# Nanobody substitutions against an NTF2 family protein

The target is a nuclear transport factor 2 family protein from Actinomycetes.

Target sequence: MLHVPGRSTNTGDHAGREAVVGFVVKAATLSQGTLKLHVHRVLADDEAAVALATYTATRPDREVPLENNLAHVITMRDGRIAESWLHSRDQYEVDAFWGE

Starting nanobody, numbered sequentially rather than by an antibody scheme: QVQLVESGGGLVQAGGSLRLSCAASGFTSDDLNTAWYRQAPGKEREWVAAIYTVVGLIRYADSVKGRFTISRDNAKNTVYLQMNSLKPEDTAVYYCNVLEILFFFDFEFYWGQGTQVTVSA

Predicted complex (target, then binder):
């Protein structure tokens, strides 16, 4: 099952960034390059940011395209990304699409 | 503005070699994943190989592993696909794709126009 990365350790930007990048790159590969993202809104203060976004993707072995509405929550510490969380509207649909 | 230009395609006999180039410009981030995809007539596009520039992570589809090599020339912002031991089933239009990862993990995808590779028996 493909899990959404989004939890980073207290080790800093590279660990958290690498986890999110790894998810995006894997999603792009599995979807044969059909992955598209639209960021609708970013809300932020000195300690955290939330991106409200939608991504879409298709896969050859999935009959229905995925449209995922999500909130990407990023917490900051000392000017660095401390944690990153991806909150999908329907995680069951997301898990079924990316699973296997 | 972002530009991707593929080159290096052509006609080659089975067992031969070609080197594809993807020259890229106009990106605002160094955080790039460059991939090659291919699409044969009447088939769906399939992923071939990728290189993630920040850590140099390289991956290949099983069908090309050991025959194809992806590399990057940082000075030229160009990614290469060296294709050796070519087979007729490698015949396809080859597309360069760049995933640019932006601030707050936003991202953009960019596609080249494609370059034809034809492998004759």
């Amino acid at each position: 099952m493909l899990h959404v990365p989004g939890r980073s350790t207290n080790t800093g930007d590279h660990a958290g960034r690498e986890a999110v990048v790894g998810f995006v790159v894997k999603a792009a590969t599995l979807s044969q390059g059909t992955l598209k993202l639209h960021v609708h809104r970013v809300l932020a203060d000195d300690e955290a940011a939330v991106a409200l976004a939608t991504y879409t993707a298709t896969r050859p072995d999935r009959e229905v395209p995925l449209e995922n509405n999500l909130a990407h929550v990023i917490t900051m510490r000392d000017g660095r990304i401390a944690e990153s969380w991806l909150h999908s509207r329907d995680q069951y649909e997301v898990d079924a699409f990316w699973g296997e | 503005q972002v530009q991707l230009v593929e080159s290096g395609g052509g006609l080659v006999q089975a067992g031969g070699s070609l080197r594809l180039s993807c020259a890229a410009s106009g990106f605002t981030s160094d955080d790039l994943n460059t991939a090659w995809y291919r699409q044969a007539p009447g088939k769906e596009r399939e992923w071939v190989a990728a290189i993630y520039t920040v850590v140099g992570l390289i991956r290949y589809a099983d069908s090309v592993k050991g025959r194809f090599t992806i590399s990057r020339d940082n000075a030229k912002n160009t990614v290469y696909l060296q294709m050796n031991s070519l087979k007729p089933e490698d015949t396809a239009v080859y597309y360069c794709n760049v995933l640019e990862i932006l601030f707050f993990f936003d991202f953009e995808f960019y596609w080249g126009q494609g370059t034809q590779v034809t492998v004759s028996a």

All structures here are computed, and the binding changes come from how a prediction model scored each variant's interface, not from measurement.

## CDR3 and the target's strands

The first candidate, F104L in CDR3, left predicted binding about the same. The leucine lay against target I74, but the starting design had no reliable pose to compare it with. The starting design remained the incumbent.

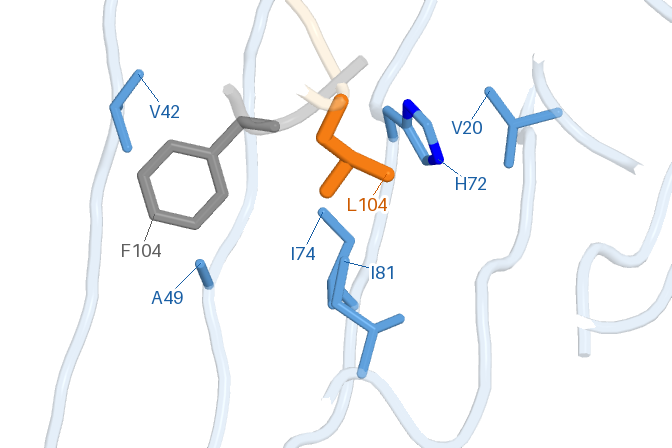
F104L near target V20, H72, I74 and I81, with the old side chain gray, the new one orange and the target's residues blue. These views use one predicted model apiece and draw its polar contacts as dashes; some don't hold up in repeat predictions, and the text doesn't count them.

With D106Y, also in CDR3, the modelled interaction got stronger. The tyrosine packed against the target's strand residues L37, V39 and H72 and hydrogen-bonded to H72. This largely nonpolar patch probably suited an aromatic ring better than a charged aspartate, which is costly to bury. D106Y became the incumbent.

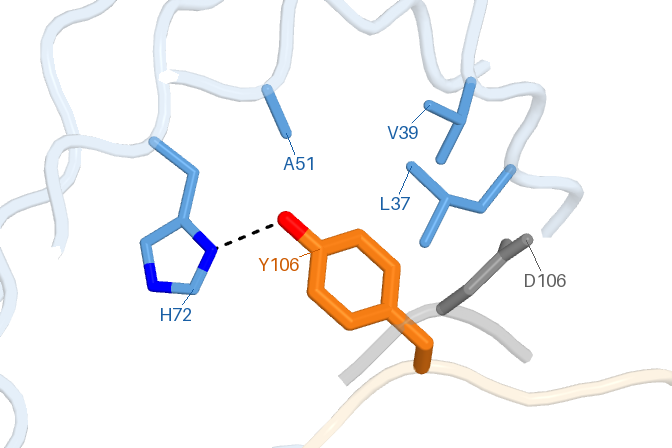
D106Y with target L37, V39, A51 and H72.

## Loop residues facing the target's helices

V54I in CDR2 made no real difference to the score. Valine had rested against target R17, whereas isoleucine only grazed it. The extra carbon found no new partner, and valine stayed.

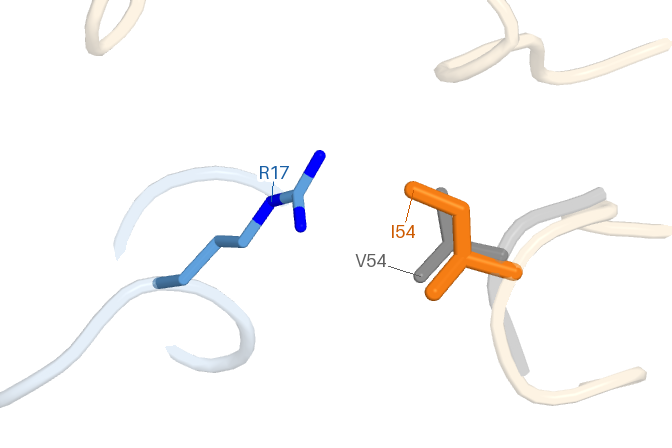
V54I beside target R17.

L99W, at the base of CDR3, gave a predicted loss. Leucine had contacted V24 on a target helix, and with tryptophan the complex could no longer be placed reliably. The indole may have been too bulky for that spot.

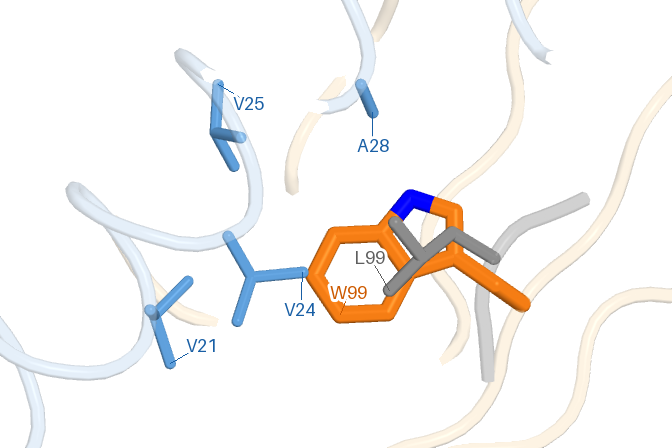
L99W with target V21, V24, V25 and A28.

L99G was far inferior by the score. It removed the side chain that had met target V24 and also left the pose uncertain. Glycine offers little packing surface and could loosen the loop. With both a larger and a smaller residue faring worse, leucine's intermediate size looked useful, and it was retained.

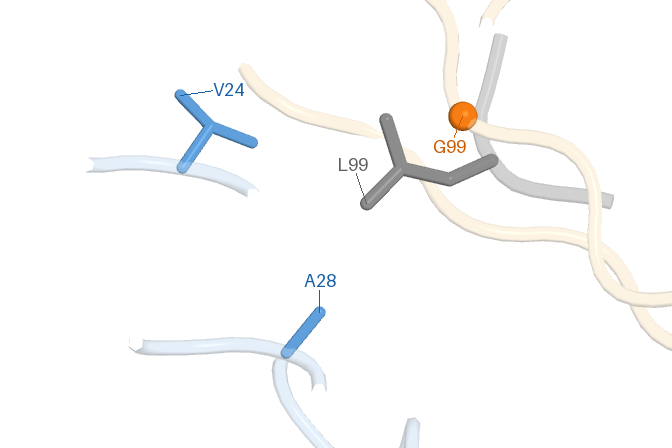
L99G near target V24 and A28.

D31I + F109N made predicted binding much weaker. In the incumbent, D31 in CDR1 formed a salt bridge with target R17, while F109 in CDR3 lay against target A28, G33 and L35. The candidate gave up both the charge and the ring and had no dependable pose. Neither substitution was tested alone, so the loss could not be apportioned, and both were dropped.

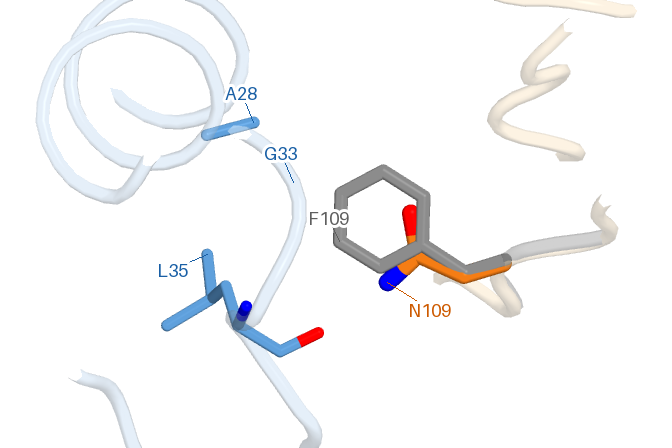
F109N near target A28, G33 and L35, with the variant laid onto the earlier design's pose.

## CDR3's aromatic stretch and its neighbors

F104H was predicted to be tolerated. Phenylalanine had contacted target L2, V20, H72, I81 and S84. Histidine kept V20, H72 and I81, lost L2 and made a hydrogen bond to S84, while binder F105 lost touch with target V20. The polar bond may have offset the reduced packing, but with no net gain the incumbent stood.

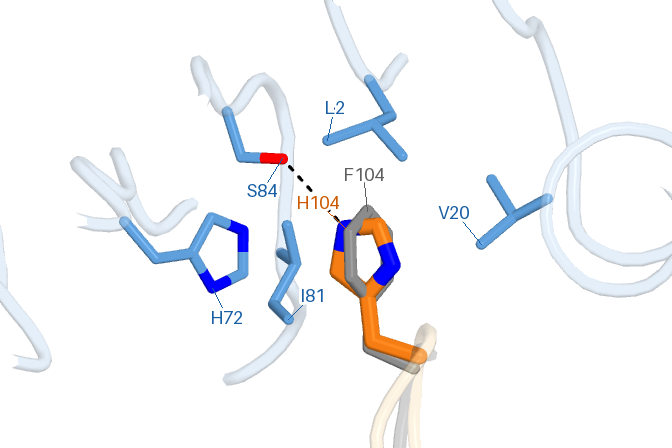
F104H among target L2, V20, H72, I81 and S84.

For Y52F + F104W, the modelled interaction got weaker. Y52 in CDR2 had leaned on target V21, and F104 had occupied the site around target V20 and I81. The pair removed a hydroxyl from one ring and enlarged the other. No trustworthy pose emerged to show which mattered, and neither was kept.

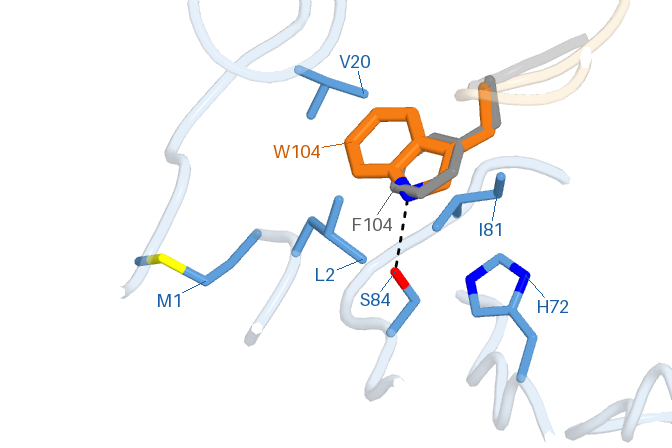
F104W with target L2, V20, H72, I81 and S84.

F105I scored about level with the incumbent. Phenylalanine had reached target L2, V20, V24, H72 and L86. Isoleucine held on to V24 and H72 and picked up F23 while losing the rest. A branched hydrophobic side chain apparently served about as well as a ring here, though F105 stayed.

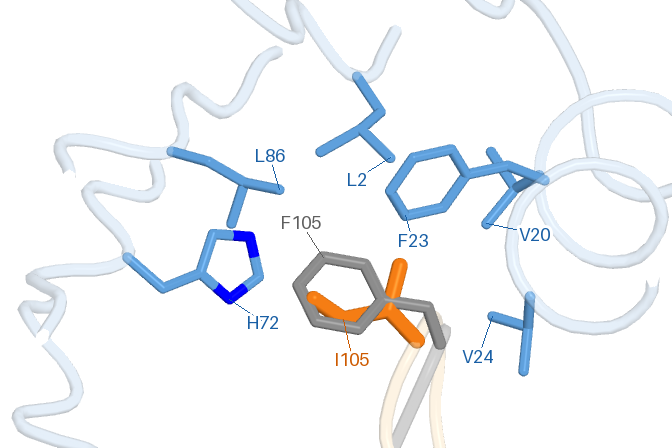
F105I among target L2, V20, F23, V24, H72 and L86.

L99F + F103E brought a large predicted loss and was discarded. Binder L99 and F103 had packed against target V24 and I81 respectively, and the candidate had no reliable pose. Extra bulk at 99 and a carboxylate facing an isoleucine were both plausible causes, which this pair could not separate.

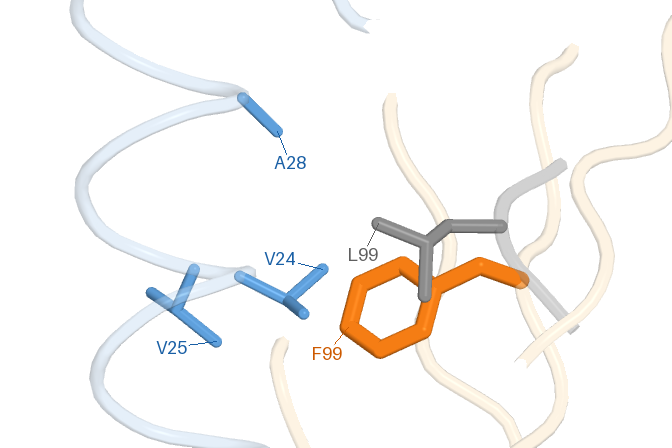
L99F near target V24, V25 and A28.

F103W left predicted binding essentially unchanged. Tryptophan preserved phenylalanine's contact with target I81 and extended to I74. There seemed to be room for a larger ring, but the added contact earned nothing and the substitution was not adopted.

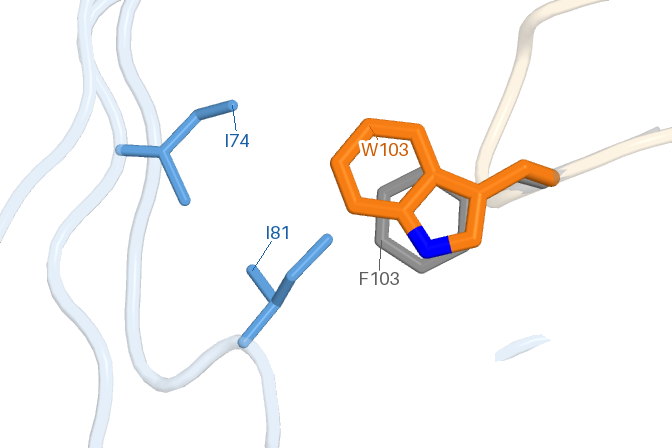
F103W with target I74 and I81.

Y106L was also neutral by the score. Leucine retained target V39 but gave up L37 and H72, including the hydrogen bond, and the pose shifted. Binder Y52 moved from target V21 to V25, binder V54 reached V21, and binder N33 left V25. Binder F104 traded target L2 for I74. This rearrangement may have compensated for the missing tyrosine contacts. Y106 remained in the incumbent.

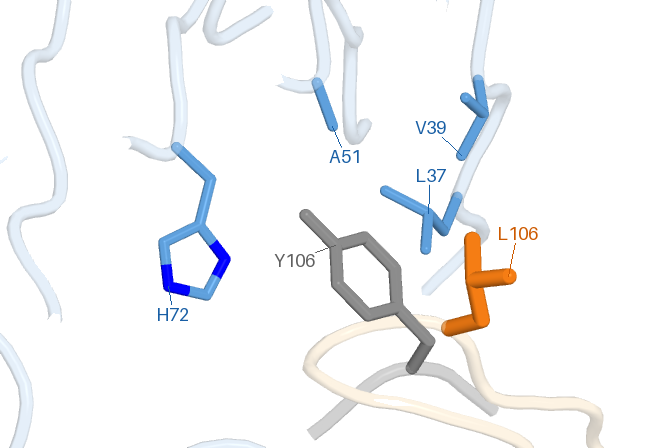
Y106L with target L37, V39, A51 and H72.

## Around target V21, V25 and L35

N33V in CDR1 was predicted to be advantageous. Both asparagine and valine contacted target V25, and the only change elsewhere was that binder F104 lost target S84. The gain therefore probably reflected a better chemical match: valine met the hydrophobic helix surface without bringing along a polar amide that needed partners. N33V joined D106Y in the incumbent.

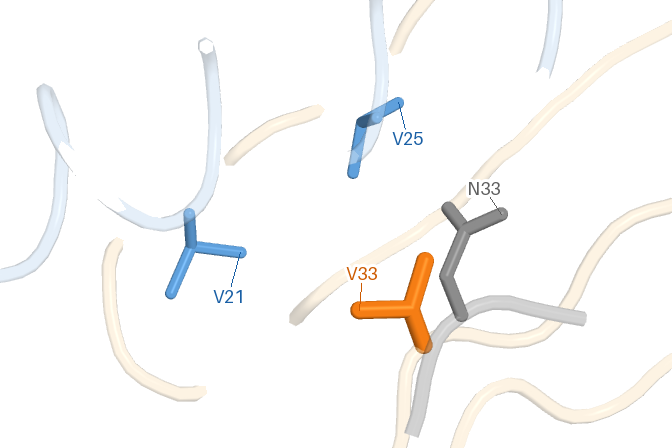
N33V facing target V21 and V25.

With Y52G + F109Q, predicted binding was much stronger. Glycine at 52 made no persistent target contact where tyrosine had touched V21. Glutamine at 109 replaced phenylalanine's packing against target A28, G33 and L35 with a hydrogen bond to the L35 backbone. Elsewhere, binder V55 took over target V21 from binder I101, binder L57 reached target V25, and binder F105 gained target F23.

Removing the tyrosine may have let CDR2 settle against the helix, while glutamine may have supplied a partner for exposed loop backbone. Neither substitution was isolated, so the credit belonged to the pair, which was carried into the new incumbent.

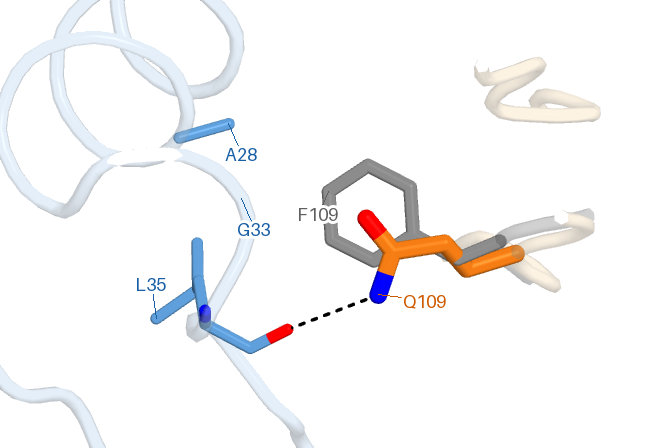
F109Q with target A28, G33 and L35.

## CDR3 around target H72

Y106Q was predicted to be highly damaging. Glutamine kept only target V39, losing L37 and both the packing and the hydrogen bond with H72. Its neighbors changed too: binder F103 left target I81, and binder F104 exchanged target L2 and V20 for V42, A49 and I74. A flexible amide seemed unable to hold this part of the loop as tyrosine had, and Y106 was kept.

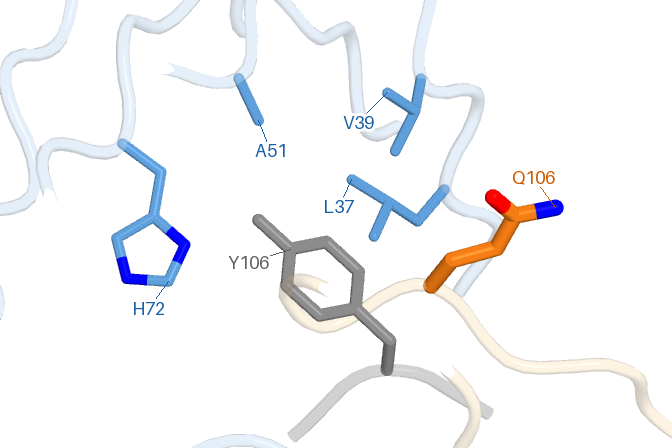
Y106Q with target L37, V39, A51 and H72.

F104W + F105I produced no appreciable change in the modelled interaction. Tryptophan kept target L2, V20 and I81, lost H72 and hydrogen-bonded to S84. Isoleucine kept target L2, F23, V24 and H72 but lost V20, L37 and L86. Binder Q109 added a hydrogen bond to the backbone of target G33. Tryptophan could thus be accommodated at 104 in this setting, so the earlier Y52F + F104W loss was no general verdict on it. The incumbent kept both phenylalanines.

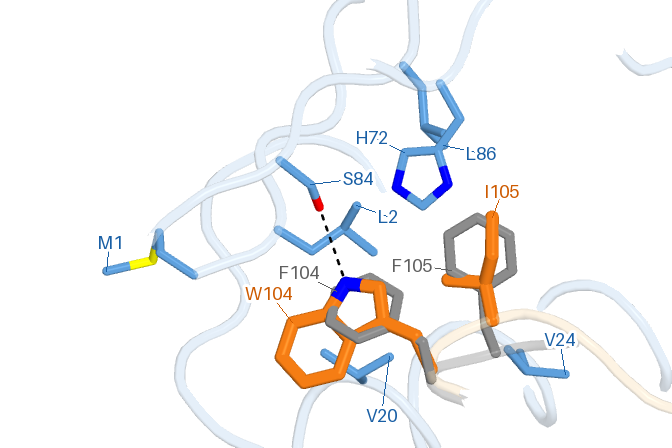
F104W + F105I with target L2, V20, V24, H72, S84 and L86.

Y106F made the modelled interaction much weaker. The ring still packed against target L37, V39 and H72 and even added A51, but without the hydroxyl it could not make tyrosine's hydrogen bond to H72. Binder F105 also lost target L2, V20 and F23. That bond probably helped position CDR3 in this incumbent, and tyrosine stayed. It was not a universal requirement, since leucine had been tolerated in an earlier design with a shifted pose.

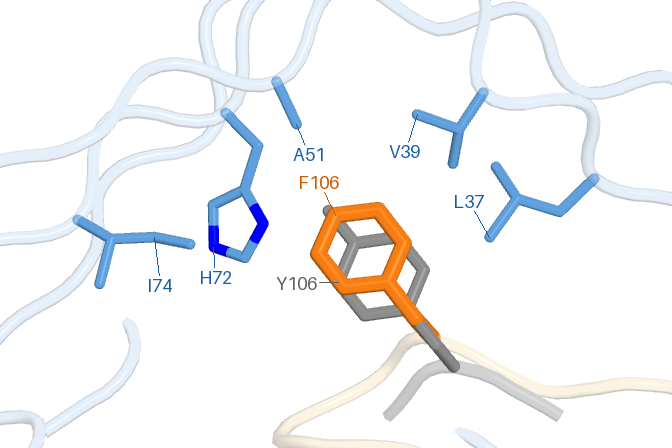
Y106F with target L37, V39, A51, H72 and I74.

## The edges of the interface

R59G in CDR2 was far inferior by the score, although neither arginine nor glycine contacted the target consistently. Binder V55 lost target R17 and V21, and binder E44 lost target P60. Meanwhile binder D31, I101 and F104 gained packing against target R17, V21 and S84 respectively. Direct contacts at 59 did not explain the result. Arginine may have supported the shape of CDR2, or glycine may have made it too flexible. R59 was retained.

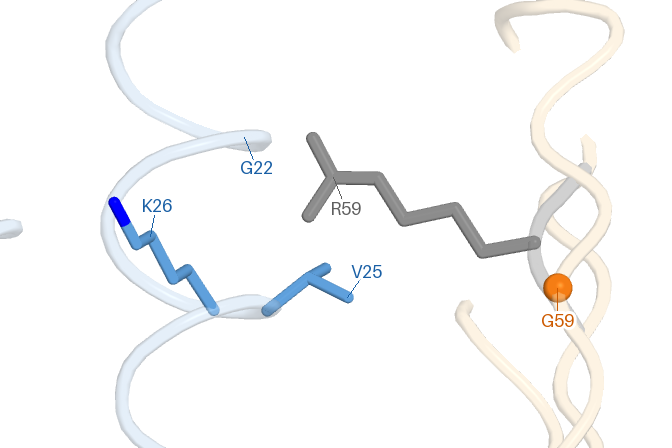
R59G near target G22, V25 and K26.

L99F on its own gave a predicted loss. Leucine in this incumbent only brushed target A28, whereas phenylalanine packed against it, so more contact did not mean a better score. As with tryptophan, the bulk may have disturbed the base of CDR3, though the contacts did not show how. Leucine stayed.

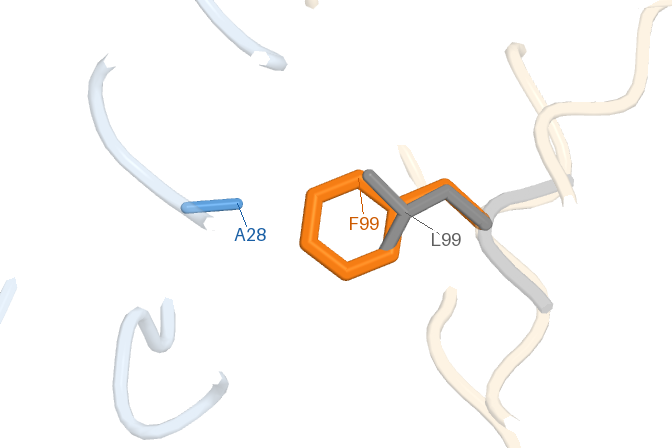
L99F beside target A28.

## What this target wants from a binder

The best design carried N33V + Y52G + D106Y + F109Q. It was far superior to the start by the score and had a confidently predicted interface.

Final sequence: QVQLVESGGGLVQAGGSLRLSCAASGFTSDDLVTAWYRQAPGKEREWVAAIGTVVGLIRYADSVKGRFTISRDNAKNTVYLQMNSLKPEDTAVYYCNVLEILFFFYFEQYWGQGTQVTVSA

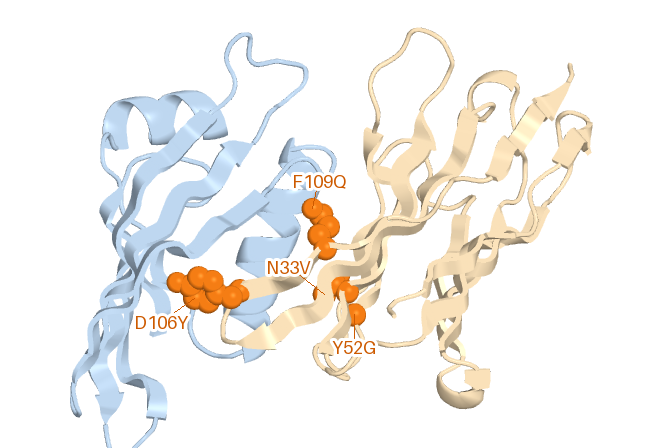
The whole final complex, with the target pale blue, the binder pale orange and side chains that differ from the start as orange spheres.

The predictions favored a hydrophobic CDR3 spread across the target's strands and adjoining helix. Binder F103 covered target I81, F104 and F105 shared the area around target L2, V20 and H72, and F107 met target V24 and L35. Positions 103 to 105 accepted several other sizable side chains without improving. Position 106 was more demanding in the final setting, favoring tyrosine, which both packed against target L37 and V39 and hydrogen-bonded to H72.

Along the helix, the predictions favored modest aliphatic side chains: binder V33 and L57 against target V25, and V55 against target V21. Binder D31 supplied a negative charge for target R17. Glycine at 52 was favored together with glutamine at 109, whose amide bonded to the target's L35 backbone. The framework also contributed, with Y37, R45, W47 and W111 engaging the target's Q32 and G33 loop, although those positions were never varied.

The predictions argued against aspartate at 106, against glutamine or phenylalanine there in the final setting, against glycine or large aromatics at 99, and against glycine at 59. Overall, they favored side chains matched to their patch in size and polarity over those that simply touched more of the target.